Researcher: How does a nanobody grip a surface where charged side chains surround a few hydrophobic ones and exposed backbone? That is the problem at this site on sirohydrochlorin cobaltochelatase from Betaproteobacteria.

Target: MKTRAIVLFAHGARDPRWAEPFNKITERLQSVLIDEEVRLCFLELMKPSLTDTVADIAYLGFKEITIVPLFMAQGGHLREDLPKILAQLREHHPEVKFHQTSAIGDAPELLDAIAQWVINTTRS

Starting nanobody: QVQLVESGGGSVQAGGSLRLSCVASGDISSILIMGWFRQAPGKEREGVAALSVKYGNTYYADSVKGRFTVSLDNAKNTVYLQMNSLKPEDTALYYCAARRPGTLSGYRPKAYQYWGQGTQVTVSA

Backbone model:
Amino acid sequence: MKTRAIVLFAHGARDPRWAEPFNKITERLQSVLIDEEVRLCFLELMKPSLTDTVADIAYLGFKEITIVPLFMAQGGHLREDLPKILAQLREHHPEVKFHQTSAIGDAPELLDAIAQWVINTTRS
Amino acid sequence: QVQLVESGGGSVQAGGSLRLSCVASGDISSILIMGWFRQAPGKEREGVAALSVKYGNTYYADSVKGRFTVSLDNAKNTVYLQMNSLKPEDTALYYCAARRPGTLSGYRPKAYQYWGQGTQVTVSA
Repeated sequence: MKTRAIVLFAHGARDPRWAEPFNKITERLQSVLIDEEVRLCFLELMKPSLTDTVADIAYLGFKEITIVPLFMAQGGHLREDLPKILAQLREHHPEVKFHQTSAIGDAPELLDAIAQWVINTTRS
Repeated sequence: QVQLVESGGGSVQAGGSLRLSCVASGDISSILIMGWFRQAPGKEREGVAALSVKYGNTYYADSVKGRFTVSLDNAKNTVYLQMNSLKPEDTALYYCAARRPGTLSGYRPKAYQYWGQGTQVTVSA
């Protein structure tokens, strides 16, 4: 069993339909990465939270967690909240190595894909 | 609901082969992964081999790589486990399992919602 987990982290909203694209991303990753733990969690308004997700994964004995922020833009809440949450997670789970990727909105490959999709869709 | 029915278990000598079958029925359109777990006496249930229904990629536990092959017949909704070069340590109750999209993942029993009754495989030295 792998000891590393991937945690997709999104903002959240009151309407559960808001999460549908994120559920689809999670599902695809889970279908391809059959032996890896892939979770989706939220900053607010939806369950599970990042804190609860990490606690569950740590309880299961995982030694490494990579957090992948699924945000197009880093608003003030993300810039302030995420570092504070991570600091608490590192303190409460000293046995776990935490890695954080850049947010998807900062990934050049993703931005190129979005632009290409817009070009393709608007030309037909 | 989804029902899974295994068959093909039995007794063989070390070095032999068996093929397990698992027929899926019911509301199977949402199934993401189908695969096989096993449980030897006194041990925890462990993953053996699995296949992504949509993408076709496979996973094998290290202990069975190169000896076991998982495959799917979509027309019959049947997943197979071809087990070659069997060893006494392969002796276990083998379960077919299926996973829908959900919170839990990885190759762990808790991530799988549907289970067969199990079929016994016994490998004698």

Modeller: Every structure and binding outcome here is computed, not measured. Numbering is sequential along each chain, not by antibody convention, and replacements are always in the binder.

Researcher: With the starting design as the running best, what do Tyr55→Gly and Thr103→Val do?

Modeller: The variant scores far below it, with no reliable pose. Tyr55 in CDR2 rests against target Ser31 and Val32, while Thr103 in CDR3 only grazes the target, so losing the ring is the likelier cause.

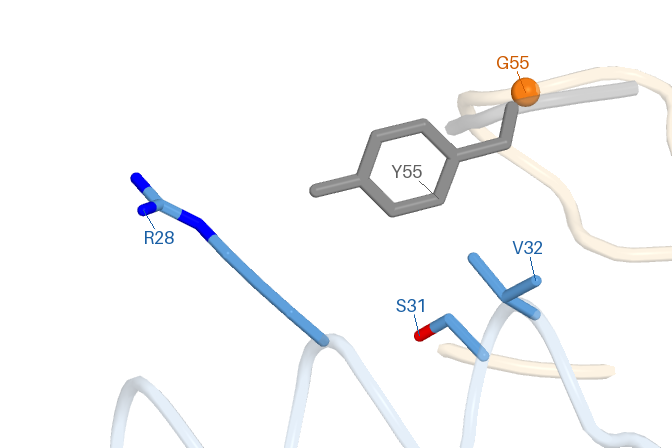
Tyr55→Gly overlaid on the earlier pose by target Ser31 and Val32, with the old side chain gray, the new orange and the target blue. Dashes in these pictures mark polar contacts in a single prediction; the text goes by what most predictions agree on, which may be fewer bonds.

Researcher: And Leu104→Phe?

Modeller: It scores about level, so the running best stays. This CDR3 leucine skims target Glu37, Arg39 and Asp56. Phenylalanine reaches target Leu60 and hydrogen bonds appear elsewhere, without net predicted benefit.

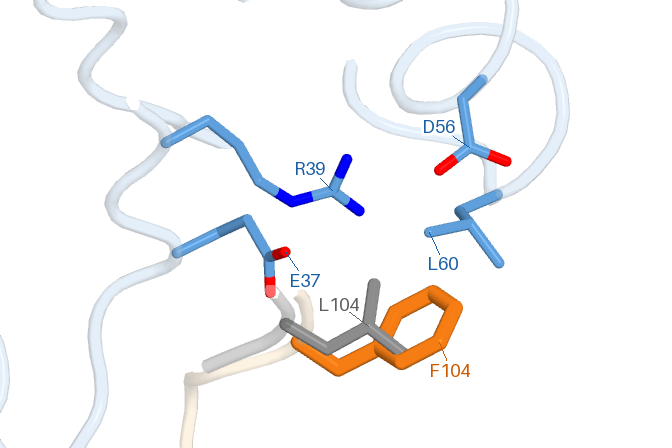
Leu104→Phe near target Glu37, Arg39, Asp56 and Leu60.

Researcher: Tyr55→Leu, Asn57→Ser and Leu104→Val?

Modeller: Binding is predicted to be far weaker, with the placement uncertain. Shortening the CDR2 side chains may sacrifice both the ring's packing and Asn57's hydrogen bond to the backbone of target Val32.

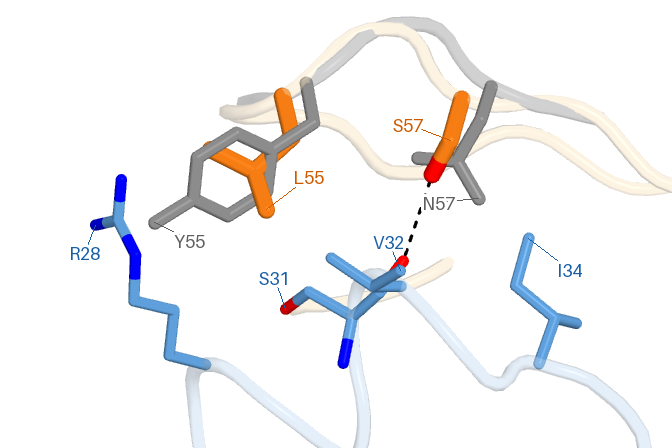
Tyr55→Leu and Asn57→Ser beside target Ser31 and Val32.

Researcher: What about Ala50→Gly, Pro101→Gln and Ser105→Gly?

Modeller: The predicted effect is strongly negative, leaving no dependable pose. Pro101 originally meets target Glu27, and Ser105 bonds to the backbone of target Val38. Removing proline and adding glycines may also loosen the loops.

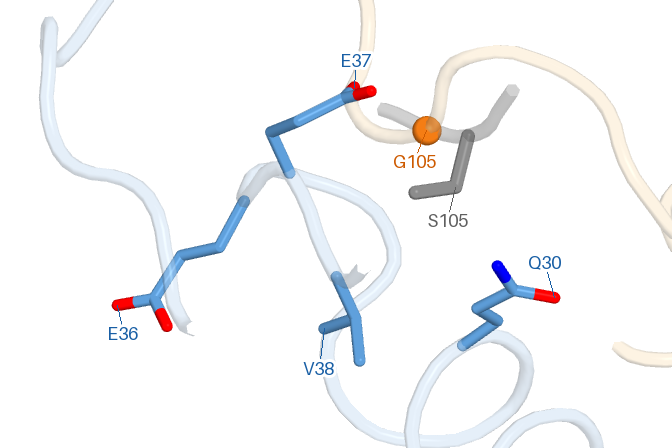
Ser105→Gly near target Gln30 and Val38.

Researcher: Leu32→Tyr, Tyr59→Val and Pro101→His?

Modeller: This variant is much less likely to bind, by the model, and docks unconvincingly. Two bulkier rings may crowd target Glu27, while valine may fall short of target Ile34 and Asp35, which Tyr59 covers.

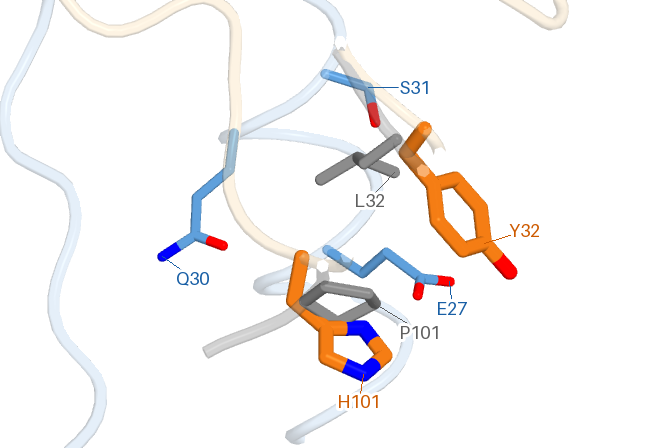
Leu32→Tyr and Pro101→His overlaid on the earlier pose near target Glu27.

Researcher: Leu32→His, Tyr59→Arg and Gly106→His?

Modeller: They are predicted to diminish binding sharply, and the new contacts are uncertain. Gly106 pairs backbone to backbone with target Glu36, an approach a side chain might disturb, though any of the three could be responsible.

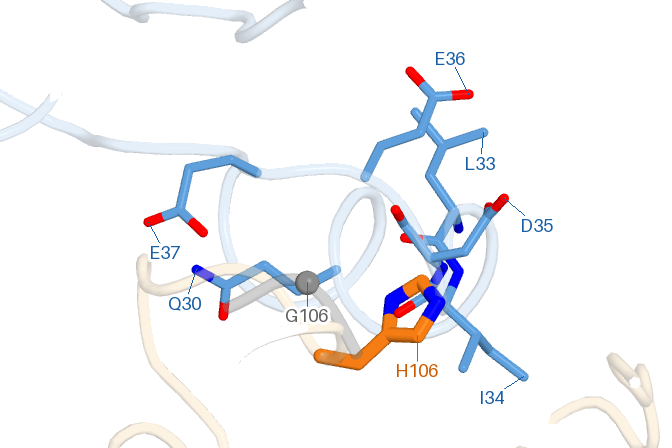
Gly106→His overlaid on the earlier pose by target Glu36.

Researcher: What does Arg99→Asn do alone?

Modeller: It scores far below the running best and loses any trustworthy pose. Arg99 in CDR3 donates a hydrogen bond to the backbone of target Gln30. Asparagine is also a donor, but probably lacks the necessary reach or charge.

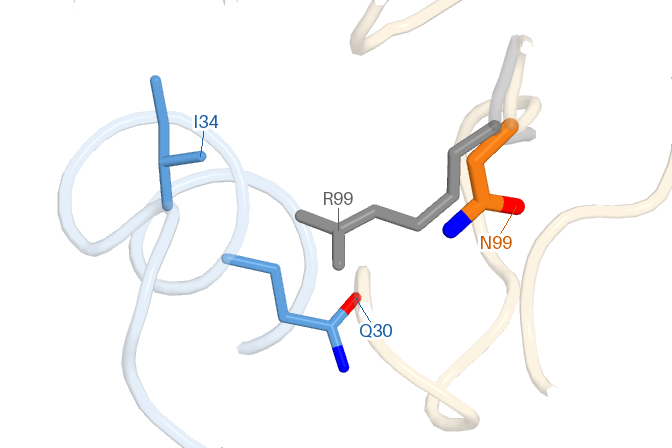
Arg99→Asn overlaid on the earlier pose near target Gln30 and Ile34.

Researcher: Leu51→Lys, Asn57→Pro and Tyr59→Arg?

Modeller: Predicted binding is far weaker, with no settled arrangement. Proline cannot donate Asn57's hydrogen bond, and two new positive charges near hydrophobic target Ile34 may be unwelcome.

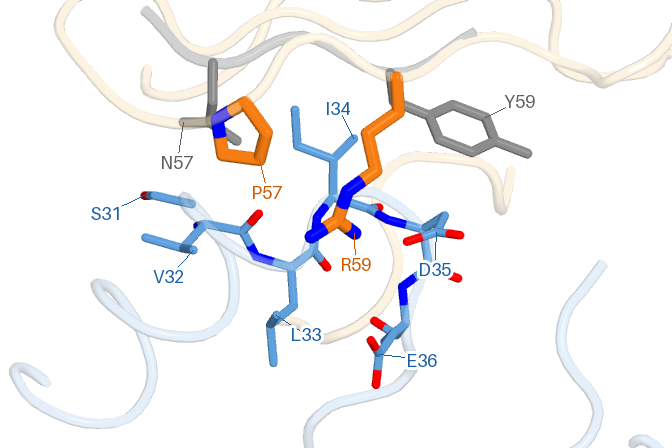
Asn57→Pro and Tyr59→Arg overlaid on the earlier pose by target Val32, Ile34 and Asp35.

Researcher: Ile33→Leu with Gly106→Pro?

Modeller: The pair scores far below the running best and cannot be placed reliably. Leucine may fit target Ser31 and Ile34 less well than CDR1's isoleucine, while proline restricts the backbone facing target Glu36 and removes its amide hydrogen.

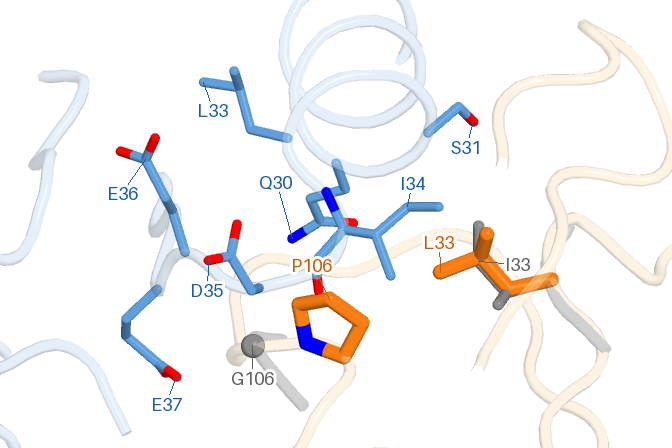
Gly106→Pro and Ile33→Leu overlaid on the earlier pose near target Ser31, Ile34 and Glu36.

Researcher: Leu32→Tyr with Arg108→Met?

Modeller: The predicted effect is heavily negative, and the pose doubtful. Methionine cannot keep Arg108's salt bridge to target Glu37, but tyrosine's bulk beside target Glu27 could equally be responsible.

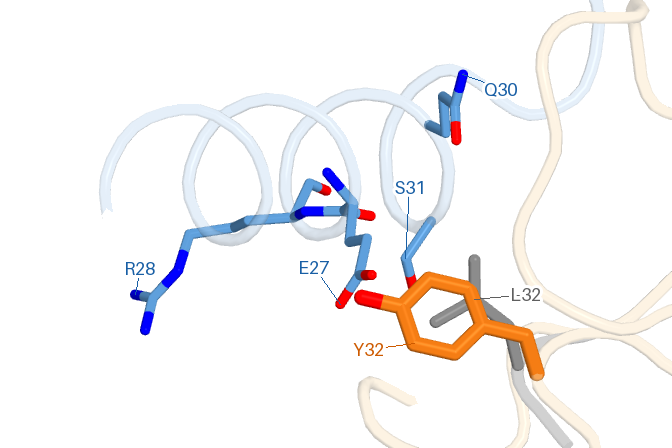
Leu32→Tyr beside target Glu27 and Ser31.

Researcher: Tyr55→Met and Arg99→Asn?

Modeller: The variant is far less likely to bind, by the model, and has no clear pose. Arg99→Asn does that alone, so this says little about methionine.

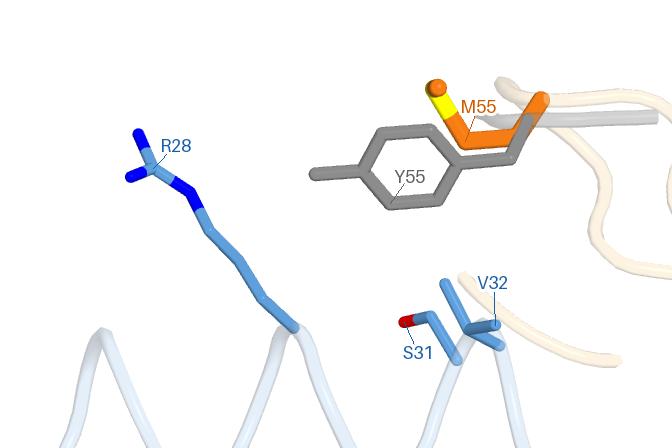
Tyr55→Met overlaid on the earlier pose by target Ser31 and Val32.

Researcher: Tyr59→Ile, Pro101→Ala and Ser105→Asn?

Modeller: They are predicted to diminish binding greatly, leaving the interface unresolved. The original residues lie against target Ile34, Glu27 and Gln30 respectively, so several supports may weaken together.

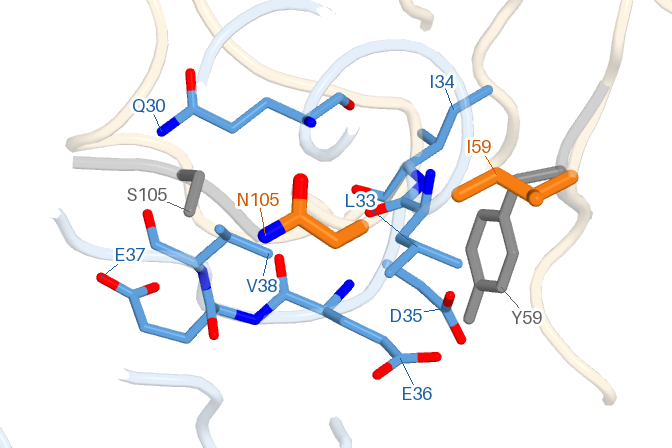
Ser105→Asn and Tyr59→Ile near target Gln30, Ile34 and Val38.

Researcher: And Arg108→Tyr?

Modeller: It is predicted to bind more tightly and becomes the running best. Arginine pairs with target Glu37 but sits near positive target Arg39. Tyrosine hydrogen-bonds to that glutamate, lies against target Phe62 and presumably relieves the repulsion. The binder's backbone at Ser105 and Gly106 also bonds to target Glu37, giving up the link to Glu36.

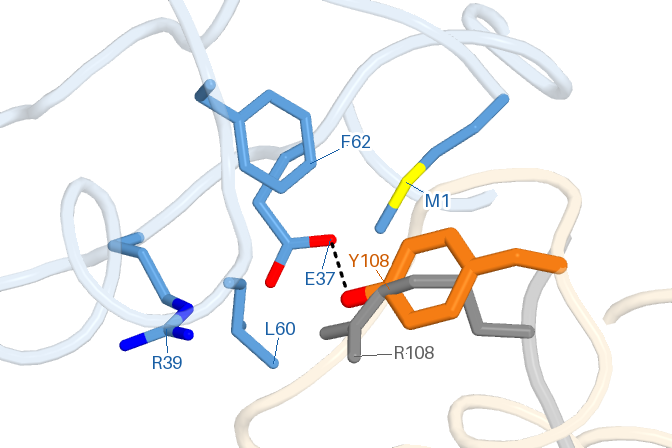
Arg108→Tyr among target Glu37, Arg39 and Phe62.

Researcher: On that background, Thr58→Ile, Tyr59→Asn and Thr103→Arg?

Modeller: The variant scores far below the new running best, without a credible pose. Thr103 now touches target Arg39 and bonds to it through its backbone, so arginine there may be repelled. Tyr59's ring is lost too.

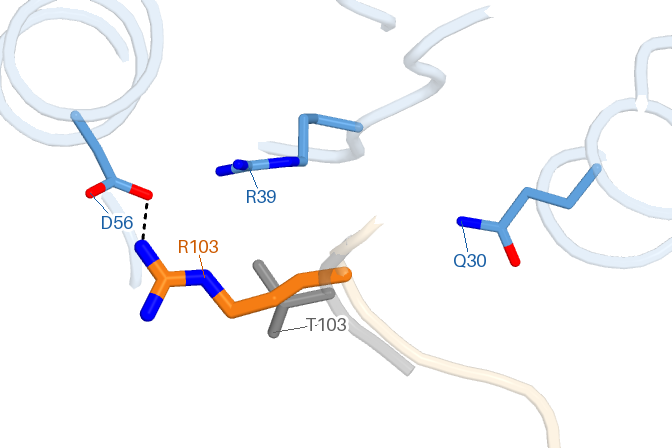
Thr103→Arg near target Gln30, Arg39 and Asp56.

Researcher: Leu32→Arg with Tyr107→Phe?

Modeller: They are predicted to boost binding, and both join Tyr108 in the running best. Arg32 turns simple packing against target Glu27 into a salt bridge. Phe107 stays against target Asp35 and pairs its backbone with that of target Ile34. Either replacement could supply the gain.

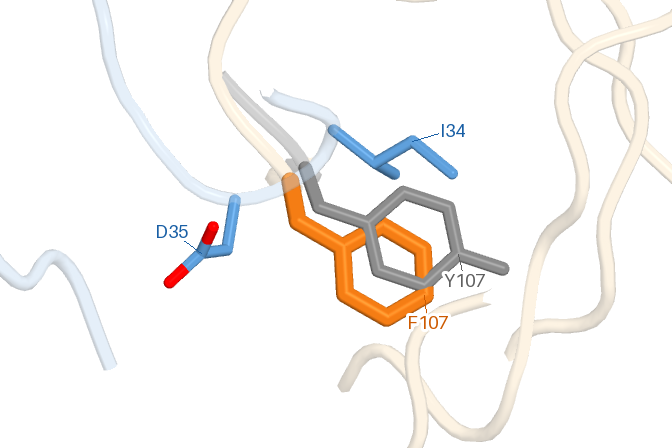
Tyr107→Phe beside target Ile34 and Asp35.

Researcher: What does Leu104→Phe do in this setting?

Modeller: The predicted effect is strongly negative, so it is not kept. Leucine only brushes target Glu37, Arg39 and Leu60, yet phenylalanine leaves no reliable pose. The contacts don't explain the difference from its earlier neutral result.

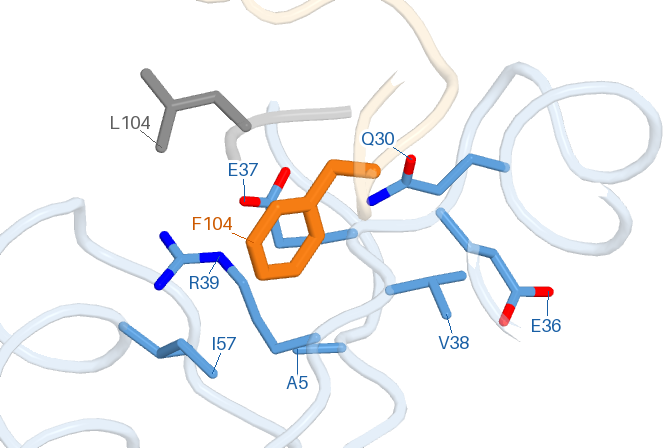
Leu104→Phe overlaid on the earlier pose near target Glu37 and Arg39.

Researcher: And Ser52→Ala, Leu104→Phe and Tyr112→Phe together?

Modeller: This variant scores above the running best and replaces it. Phe104 lies against target Arg39 and Leu60, Ala52 gives up serine's bond to the backbone of target Ser31, and Phe112 makes no steady contact. Arg99 gains bonds to the backbone of target Leu33 and Ile34, while Arg32 trades its salt bridge for packing on target Ser31. Losing one or both hydroxyls may let the loops settle around Phe104, though neither change is isolated.

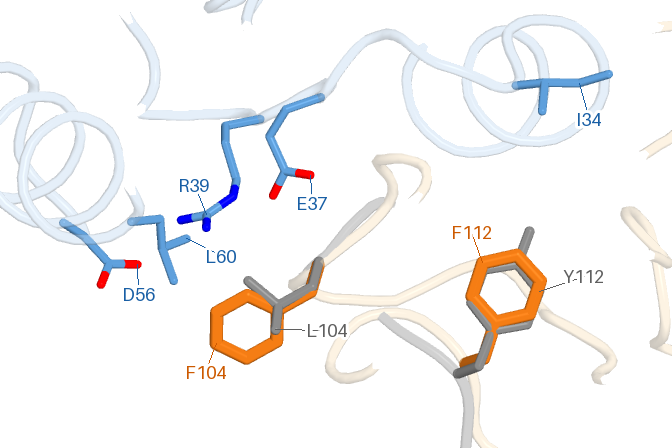
Leu104→Phe and Tyr112→Phe with target Ile34, Arg39 and Leu60.

Researcher: Ile33→Thr with Gly106→Arg?

Modeller: Binding is predicted to be much weaker, so the running best stands. Arg106 adds contacts with target Met1, Lys2 and Phe62, but Thr33 scarcely reaches target Ile34, and Arg99 loses its bonds to target Gln30 and Leu33. Those losses appear to outweigh the additions.

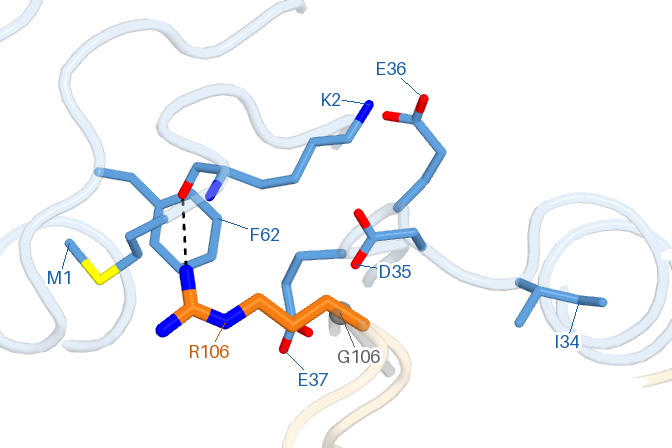
Gly106→Arg near target Met1, Lys2, Glu37 and Phe62.

Researcher: Which design is best overall?

Modeller: The one carrying Leu32→Arg, Ser52→Ala, Leu104→Phe, Tyr107→Phe, Arg108→Tyr and Tyr112→Phe. It scores far above the start, with a confidently predicted interface.

Final nanobody: QVQLVESGGGSVQAGGSLRLSCVASGDISSIRIMGWFRQAPGKEREGVAALAVKYGNTYYADSVKGRFTVSLDNAKNTVYLQMNSLKPEDTALYYCAARRPGTFSGFYPKAFQYWGQGTQVTVSA

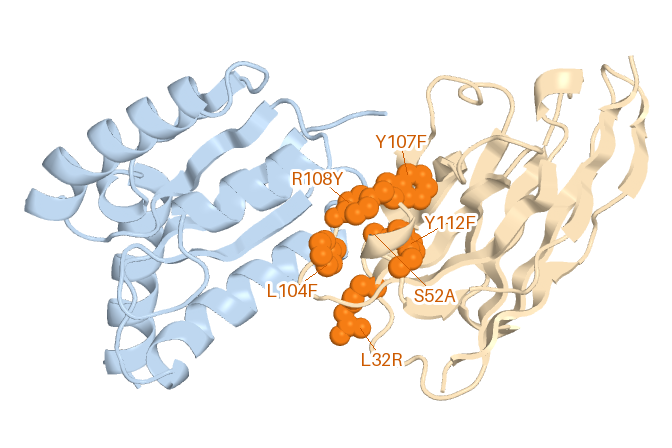
The final complex, with the target pale blue, the binder pale orange and replaced side chains as orange spheres.

Researcher: So what does this target want from a binder?

Modeller: The predictions favor a CDR3 rich in hydrogen bonds: long Arg99 reaching the target's backbone, and small Ser105 and Gly106 lying along target Glu37. At binder position 108 they prefer a neutral, hydrogen-bonding ring to arginine. They also favor keeping Ile33, Tyr55, Asn57 and Tyr59 around target Ser31 to Asp35, and Pro101 against target Glu27, although that evidence comes from combined replacements. Arg32 and Phe107 are favored as a pair, and Phe104 depends on its background. The predictions argue against shortening Arg99 and, less certainly, against removing the CDR2 rings, enlarging Gly106 or placing positive charge beside target Arg39.